The surface this binder covers on DOPA 4,5-dioxygenase from Burkholderiales takes in a helix bearing a tryptophan, a loop rich in arginine and histidine, and residues near the C-terminus. The binder, an 89-residue miniprotein, meets it mainly through an N-terminal loop and its first and third helices.

Target sequence: MNATDTRTIADWHAHVYFDAVTRDAAWQLRQVIEARFASELQSGALRLGRFHERPVGPHPMWSFQLGFGAGLLTPMLAWLALNHGALDVFMHPNTGDALVDHRDSAVWIGRSHVLVLDRLIA

Starting binder: SLNPFSEADRQRIVEEAEAYIEEAVKTPPGRMVKKVFLKQKKLKDGEPYSADVINDMADFLEFKKEYGIWTDVDGNVRDKKGNLLRKNQ

Here is the predicted structure of the unmutated complex.
């Protein structure tokens, strides 16, 4: 087995999953993230996506995205592991191969979900 | 827990979607993706859209920008630079 070099990872995404029942909790978690990582958001080291009240792309639920580089991976993973509450988080690297990144390189905090991978091929 | 989701929060989400659309259409790929969205939804450019349509449009544009893959008006799949990835059969 030849290990893949982690330097192929351009950045990371984390998607906080929610639905109509958990929308308020997701919005509150988003606000707490904005406060906790305010300096990283201001510098661009952390990027916060739009609040999607519908499934988008490969995601089977409503979600919002966090984007960050390797320098924030450890603090972001640790913070989300302790603070995700009842919400599930899908993390993945971005290597230039979206199908592999979402299907094979997934990291889940909370329960995992079945992705809509057809949306990545079309 | 903290503050419940408010009407001001709903307004902020729609405003963010409108801003995203405005920024996306500044580029030729973004304009083409909006055109594809309007055609698929059987909508005319320039008509008023509901909040749901505005959010759907912003999400569609964001998905194509993030993944770099979109379907043109002839059904061809292209990357974010417009390169042909898959021809409609």
């Amino acid at each position: 087995m030849n290990a893949t070099d982690t330097r192929t990872i351009a950045d990371w995404h984390a998607h906080v999953y929610f639905d109509a029942v958990t929308r308020d909790a997701a919005w509150q978690l988003r606000q707490v993230i904005e406060a906790r990582f305010a300096s990283e958001l201001q510098s661009g080291a952390l990027r916060l996506g739009r609040f999607h009240e519908r499934p988008v792309g490969p995601h089977p639920m409503w979600s919002f995205q966090l984007g960050f580089g390797a320098g924030l991976l450890t603090p972001m993973l640790a913070w989300l592991a302790l603070n995700h509450g009842a919400l599930d988080v899908f993390m993945h690297p971005n290597t230039g191969d979206a199908l592999v990144d979402h299907r094979d390189s997934a990291v889940w905090i909370g329960r995992s979900h079945v992705l809509v991978l057809d949306r990545l091929i079309a | 827990s903290l503050n419940p989701f408010s009407e001001a929060d709903r307004q902020r989400i729609v405003e963010e979607a409108e801003a995203y659309i405005e920024e996306a259409v500044k580029t030729p790929p973004g304009r083409m993706v909006k055109k594809v969205f309007l055609k698929q939804k059987k909508l005319k450019d320039g008509e008023p859209y509901s909040a749901d349509v505005i959010n759907d449009m912003a999400d569609f544009l964001e998905f194509k920008k993030e993944y770099g893959i979109w379907t043109d008006v002839d059904g061809n799949v292209r990357d974010k630079k417009g390169n042909l990835l898959r021809k409609n059969q």

Every structure, and every verdict on whether binding rises, falls or holds, is computed rather than measured. Each trial alters the incumbent, meaning the best binder so far, and is compared with it.

In trial 1, predicted affinity for the target after p.Arg10Gln is greatly reduced. Binder Arg10, in helix 1, lies near target Arg23, so removing its charge might seem to relieve a repulsion. Yet the variant cannot be placed reliably on the target, and the starting contacts do not explain why. Arg10 stays.

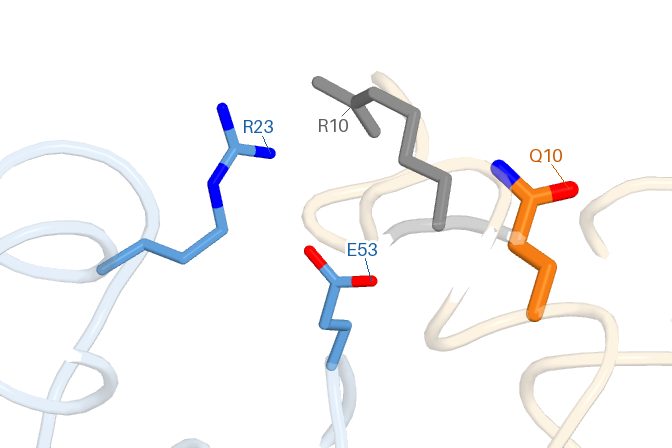
The p.Arg10Gln variant is laid onto the earlier pose beside target Arg23 and Glu53, with the old side chain gray, the new one orange and target residues blue. Here and below, any dashes link polar atoms that lie close in one sampled model; the discussion ignores those that don't recur across predictions.

Trial 2 looks at p.Arg12Lys/p.Glu66Gln, and the predicted call is much weaker binding. Binder Arg12 in helix 1 forms a salt bridge with target Glu34, while binder Glu66 in helix 3 hydrogen-bonds to target His13 and Gln65. Both substitutions look conservative, but together they leave no trustworthy model of the complex. Neither can be blamed alone, and neither is kept.

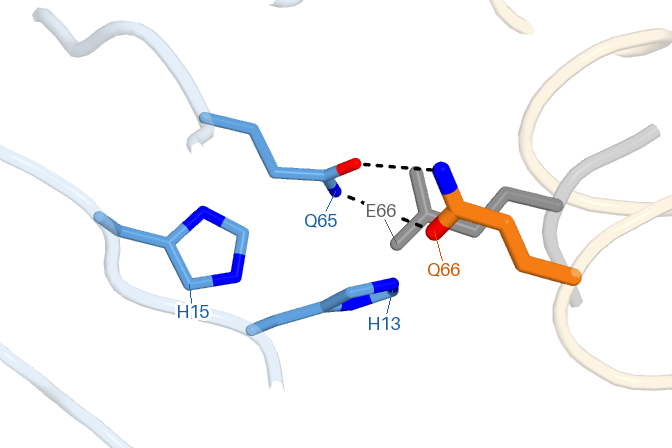
The p.Glu66Gln substitution is shown with target His13, His15 and Gln65.

Judged against the incumbent, p.Phe5Met in trial 3 confers improved predicted binding. In the binder's N-terminal loop, Phe5 rests against target Arg23, Trp27, Phe51 and Glu53, with a backbone hydrogen bond to Asp24. Methionine keeps all of this except the Glu53 contact, and binder Leu2 now reaches target Ala25. A flexible hydrophobic chain may settle into this patch more easily than a rigid ring. Met5 is carried forward.

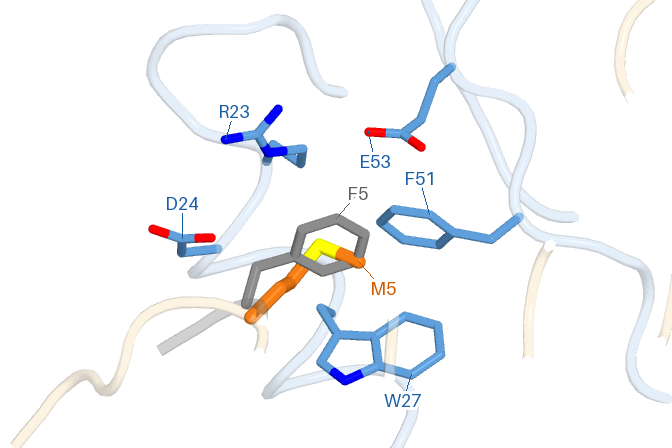
The p.Phe5Met substitution is shown among target Arg23, Asp24, Trp27, Phe51 and Glu53.

In trial 4, modelled affinity after p.Phe63Ser is improved. Binder Phe63, in helix 3, lies against target Gly57 and Arg119, whereas serine hydrogen-bonds to the Gly57 backbone. One turn along, binder Tyr67 gains contact with target Gly57 and a hydrogen bond to His59. Glycine leaves its backbone accessible, and a small hydroxyl-bearing side chain probably lets the helix fit more closely there. Ser63 joins Met5 in the incumbent.

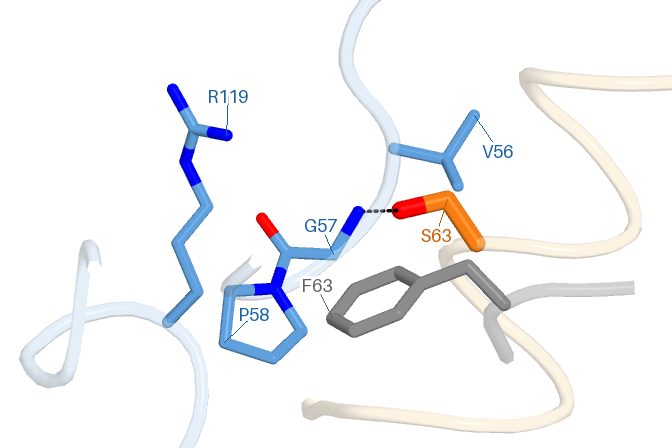
The p.Phe63Ser substitution is shown with target Val56, Gly57, Pro58 and Arg119.

Trial 5 examines p.Asp9Trp, which is predicted to reduce binding sharply. Binder Asp9, in helix 1, touches target Trp27 and hydrogen-bonds to it. The new tryptophan contacts target Asp24 and Trp27 but lacks that bond. Meanwhile, binder Leu2 leaves target Ala25 and Gln28, and binder Met5 leaves target Arg23, suggesting that the large ring crowds the neighbouring loop. Asp9 is retained.

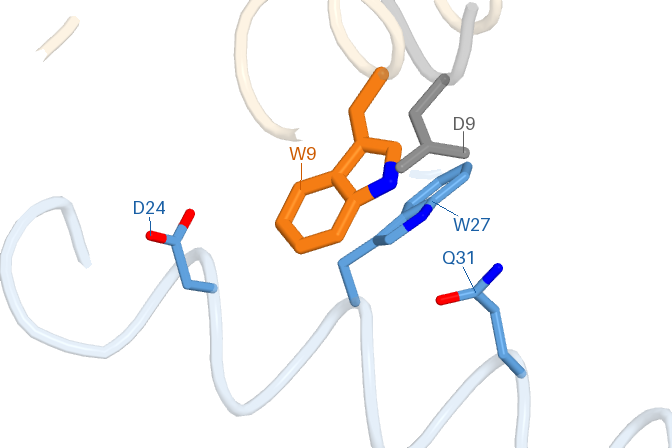
The p.Asp9Trp substitution is shown beside target Asp24, Trp27 and Gln31.

Compared with the incumbent, p.Met5Arg in trial 6 confers greatly diminished computed binding. Methionine covers target Arg23, Trp27 and Phe51, but arginine finds no lasting partner. A positive charge is plausibly unwelcome on an aromatic patch bordered by another arginine. A new salt bridge between binder Asp9 and target Arg23 does not make up for the losses, and Met5 stays.

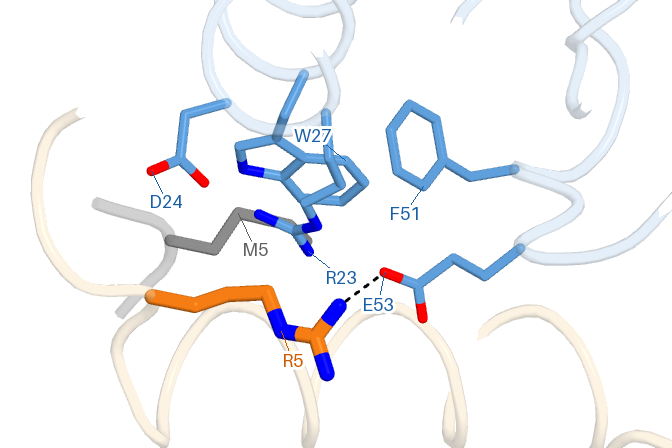
The p.Met5Arg substitution is shown among target Arg23, Asp24, Trp27, Phe51 and Glu53.

In trial 7, expected affinity after p.Ile13Gln/p.Ala58Leu is far lower. Binder Ile13, in helix 1, sits against target Trp27 and Phe51. Glutamine keeps Phe51 and adds backbone-mediated hydrogen bonds with it and Arg50, but gives up Trp27. In helix 3, binder Leu58 leans on target Arg50 where alanine made a backbone hydrogen bond. The whole binder shifts, and its Met5 loses target Arg23 and Asp24. New hydrogen bonds can thus accompany a poorer fit, and the pair is dropped.

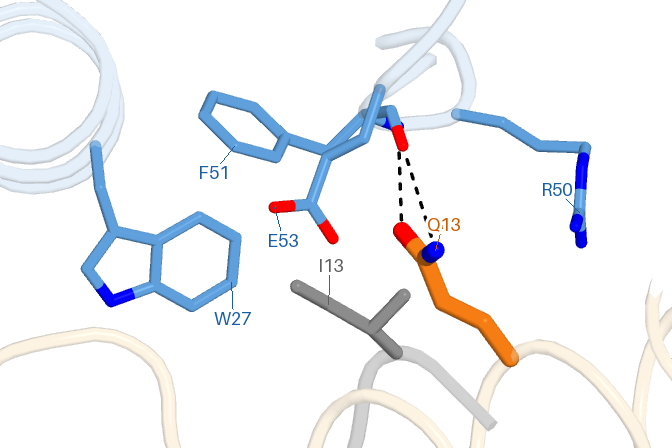
The p.Ile13Gln substitution is shown with target Trp27, Arg50, Phe51 and Glu53.

Trial 8 tests p.Asp59Arg/p.Gly68Tyr, and the prediction is a large loss of binding. Binder Asp59, in helix 3, forms salt bridges with target Arg50 and Arg54 and a hydrogen bond with His52, while binder Gly68, in a loop, only grazes target Arg119. The variant has no dependable bound arrangement. Repulsion between arginines is a likely cause, although the added tyrosine could contribute. The incumbent stands.

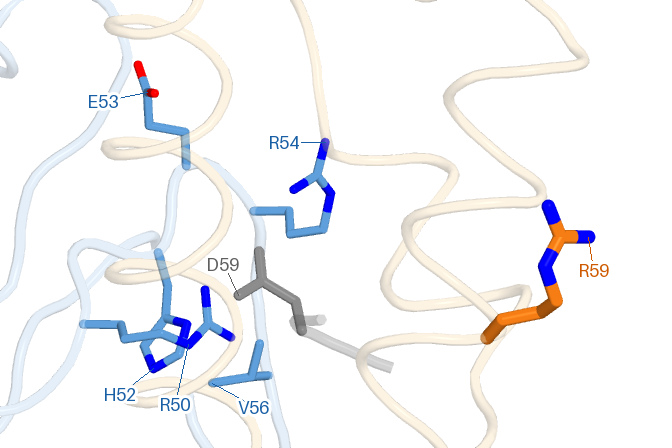
The p.Asp59Arg substitution is laid onto the earlier pose near target Arg50, His52, Arg54 and Val56.

Set against the incumbent, p.Asp59Tyr in trial 9 confers diminished predicted binding. Tyrosine still lies against target Arg54 and Val56, but the aspartate's salt bridges and its hydrogen bond to target His52 are gone. Binder Asp52, Asn55 and Asp56 also lose interactions with target Arg54. This single substitution suggests that the basic loop needs a carboxylate here more than a broad ring. Asp59 remains.

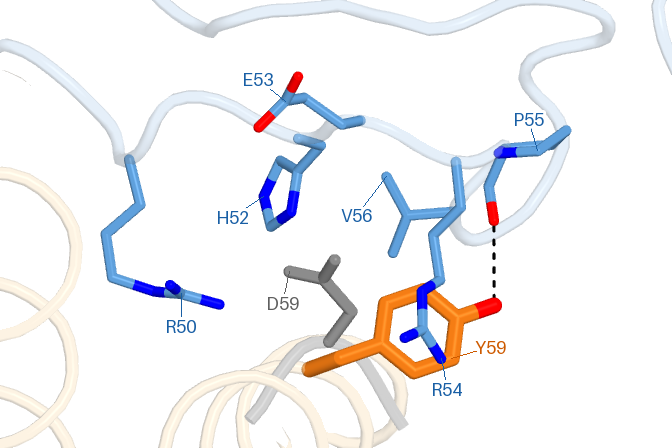
The p.Asp59Tyr substitution is shown beside target Arg50, His52, Arg54 and Val56.

In trial 10, computed affinity after p.Met5Pro/p.Asn55Val is greatly reduced. Proline keeps target Arg23 and Trp27 but no longer reaches Phe51. In helix 3, binder Asn55 has a backbone hydrogen bond to target Arg54, whereas valine merely brushes target Arg50 and His52. Proline constrains a loop and valine suits helices poorly, so either could disturb the fit. Both are set aside.

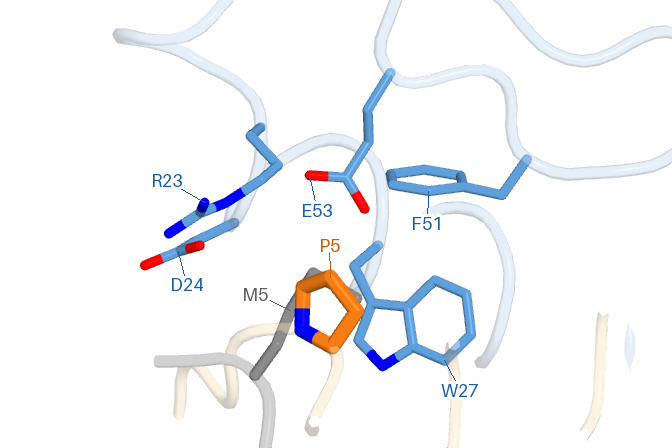
The p.Met5Pro substitution is shown among target Arg23, Asp24, Trp27, Phe51 and Glu53.

Trial 11 turns to p.Leu2Tyr, and the predicted call is much weaker binding. Leu2, in the binder's N-terminal loop, nestles against Asp24, Ala25 and Gln28 of the target helix. Tyrosine makes only glancing contact with target Arg23 and Asp24. Binder Met5 also loses target Arg23, and binder Ile13 loses target Phe51. The long, flat ring apparently fits this spot less well than leucine, which stays.

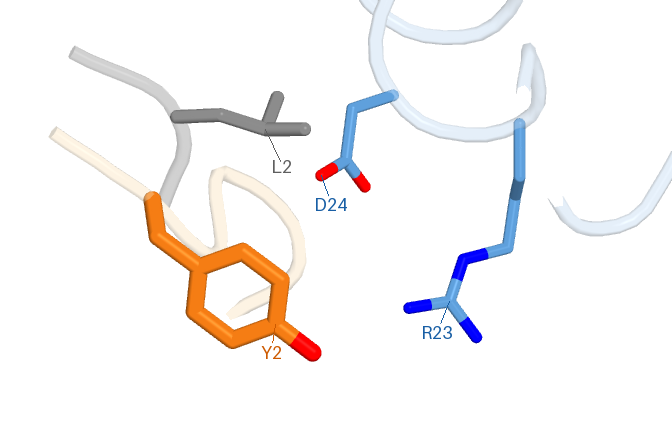
The p.Leu2Tyr substitution is shown near target Arg23 and Asp24, with the old binder laid onto the new pose.

Judged against the incumbent, p.Asn55His/p.Ala58Val in trial 12 confers far poorer modelled binding. Binder Asn55 and Ala58 make backbone hydrogen bonds to target Arg54 and Arg50, respectively. Bulkier side chains might hinder such a close approach by helix 3, but the variant's placement is too uncertain to show this or to separate the substitutions. Neither is adopted.

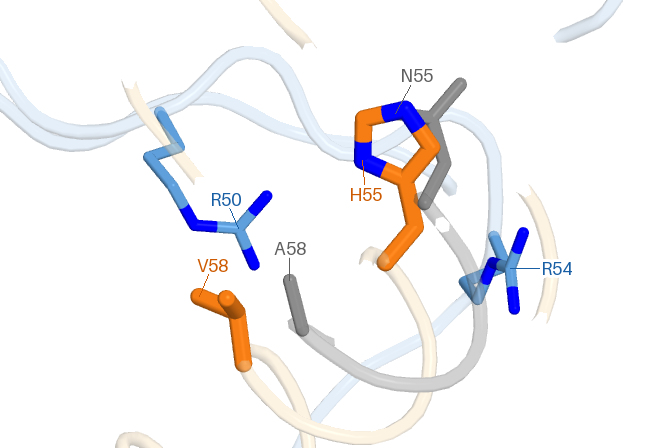
The p.Asn55His/p.Ala58Val pair is shown with target Arg50 and Arg54.

In trial 13, predicted affinity after p.Tyr67Met is reduced. At the end of helix 3, binder Tyr67 lies against target Gly57, Pro58 and Leu120 and hydrogen-bonds to His59. Methionine contacts only target Arg119. It offers neither a flat face for the proline nor a hydroxyl for the histidine, which probably accounts for the decline. Tyr67 is kept.

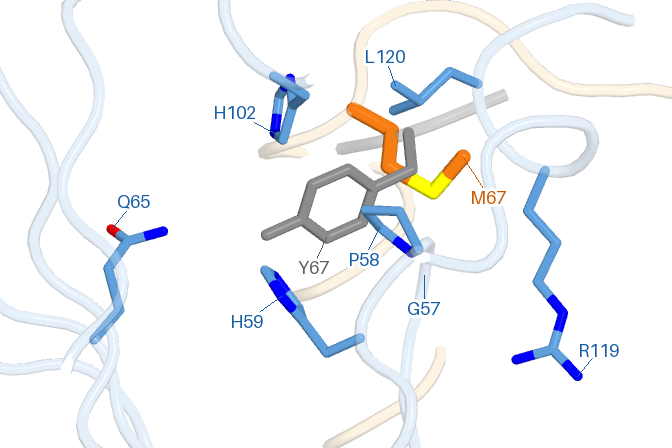
The p.Tyr67Met substitution is shown with target Gly57, Pro58, His59, Arg119 and Leu120.

Trial 14 considers p.Pro4Ile/p.Asp9Glu, which is expected to reduce binding severely. Binder loop position 4 hardly meets target Asp24 with either side chain. Binder Glu9 preserves the interactions with target Trp27 and adds a hydrogen bond to Gln31, so the local contacts do not explain the result. Elsewhere, binder Leu2 loses target Ala25 and Gln28, perhaps because the loop changes shape without its proline or beside a longer acid. The incumbent is unchanged.

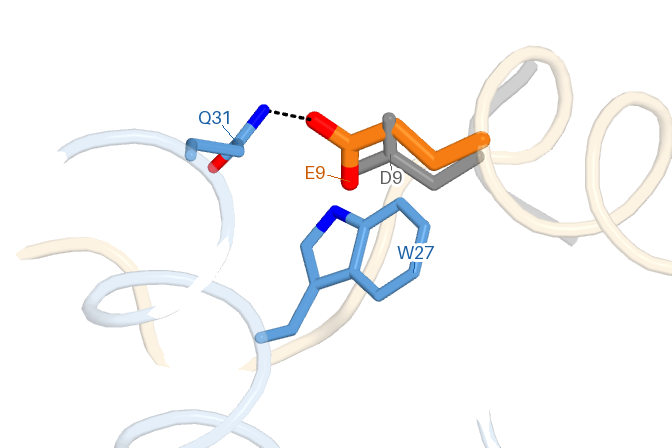
The p.Asp9Glu substitution is shown beside target Trp27 and Gln31.

Relative to the incumbent, p.Lys42Gly/p.Ile69Pro in trial 15 confers improved predicted binding. Both positions lie in binder loops, and neither lysine nor glycine at 42 engages the target consistently. Binder Ile69 rests on target Ala122, while proline only skims target Arg119 and Ile121. The gains appear elsewhere, as binder Glu62, Ser63 and Leu85 settle against target His52, Val56 and Ala122, respectively. Altered loop geometry may seat the binder better, though neither substitution can take the credit alone. Both are carried forward.

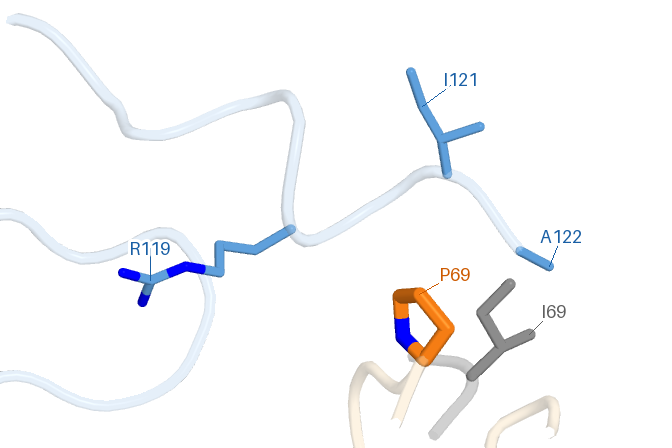
The p.Ile69Pro substitution is shown with target Arg119, Ile121 and Ala122.

In trial 16, modelled affinity after p.Ser63Met/p.Tyr67Ile is much reduced. Binder Met63 still touches target Val56 but lacks serine's hydrogen bond to the Gly57 backbone. Binder Ile67 touches target Gly57 and Arg119, giving up Pro58, Leu120 and the bond to His59. Binder Asp59 and Glu62 also lose their packing against target His52. Removing both hydroxyls while changing both shapes probably loosens helix 3, and the pair is discarded.

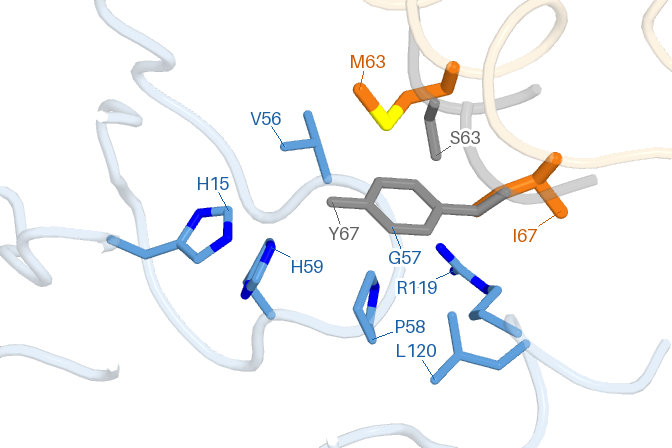
The p.Ser63Met/p.Tyr67Ile pair is shown with target Val56, Gly57, Pro58, His59, Arg119 and Leu120.

Trial 17 looks at p.Asp56Glu, and the predicted call is essentially no change in binding. Binder Asp56, in helix 3, lies against target Arg54 and forms a salt bridge with it. Glutamate keeps the contact without the bridge. That loss may be tolerable because binder Asp52 and Asp59 are also placed to pair with this arginine. The incumbent keeps Asp56.

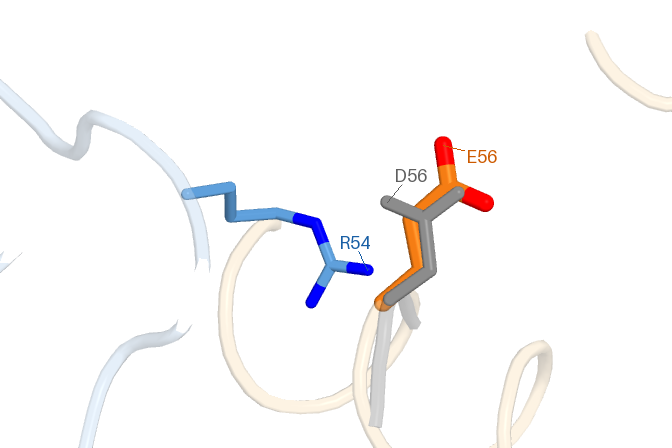
The p.Asp56Glu substitution is shown beside target Arg54.

The best design overall carries p.Phe5Met/p.Lys42Gly/p.Phe63Ser/p.Ile69Pro. It is predicted to bind far better than the starting binder, and its interface is modelled with confidence.

Final binder: SLNPMSEADRQRIVEEAEAYIEEAVKTPPGRMVKKVFLKQKGLKDGEPYSADVINDMADFLESKKEYGPWTDVDGNVRDKKGNLLRKNQ

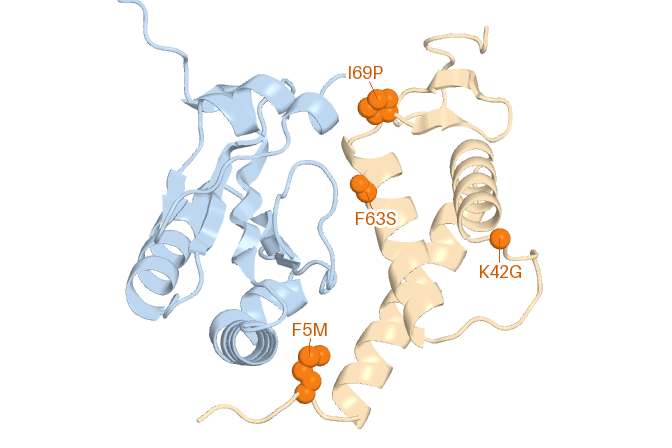
The whole final complex is shown with the target pale blue, the binder pale orange and the side chains that differ from the start as orange spheres.

Around target Trp27 and Phe51 and along the adjoining helix, the predictions favor aliphatic side chains of moderate size: binder Leu2, Met5 and, on less direct evidence, Ile13. Binder Asp9 supplies a hydrogen bond to that tryptophan. Binder Arg10 is also worth keeping despite the like charge nearby, and in the final model it forms a salt bridge with target Glu53. Tyrosine at binder position 2, arginine at 5 and tryptophan at 9 are best avoided.

Along the target loop from Arg50 to His59, the predictions favor an acidic face on helix 3, centred on binder Asp59 and supported by Asp52, Glu62 and either acid at 56. Farther along, they favor a small hydrogen-bonding residue at binder position 63 and tyrosine at 67, with Gly42 and Pro69 as a pair in the loops. They argue against removing the charge at 59, placing a large hydrophobic side chain at 63, giving up the phenol ring at 67, or enlarging 55 and 58 together.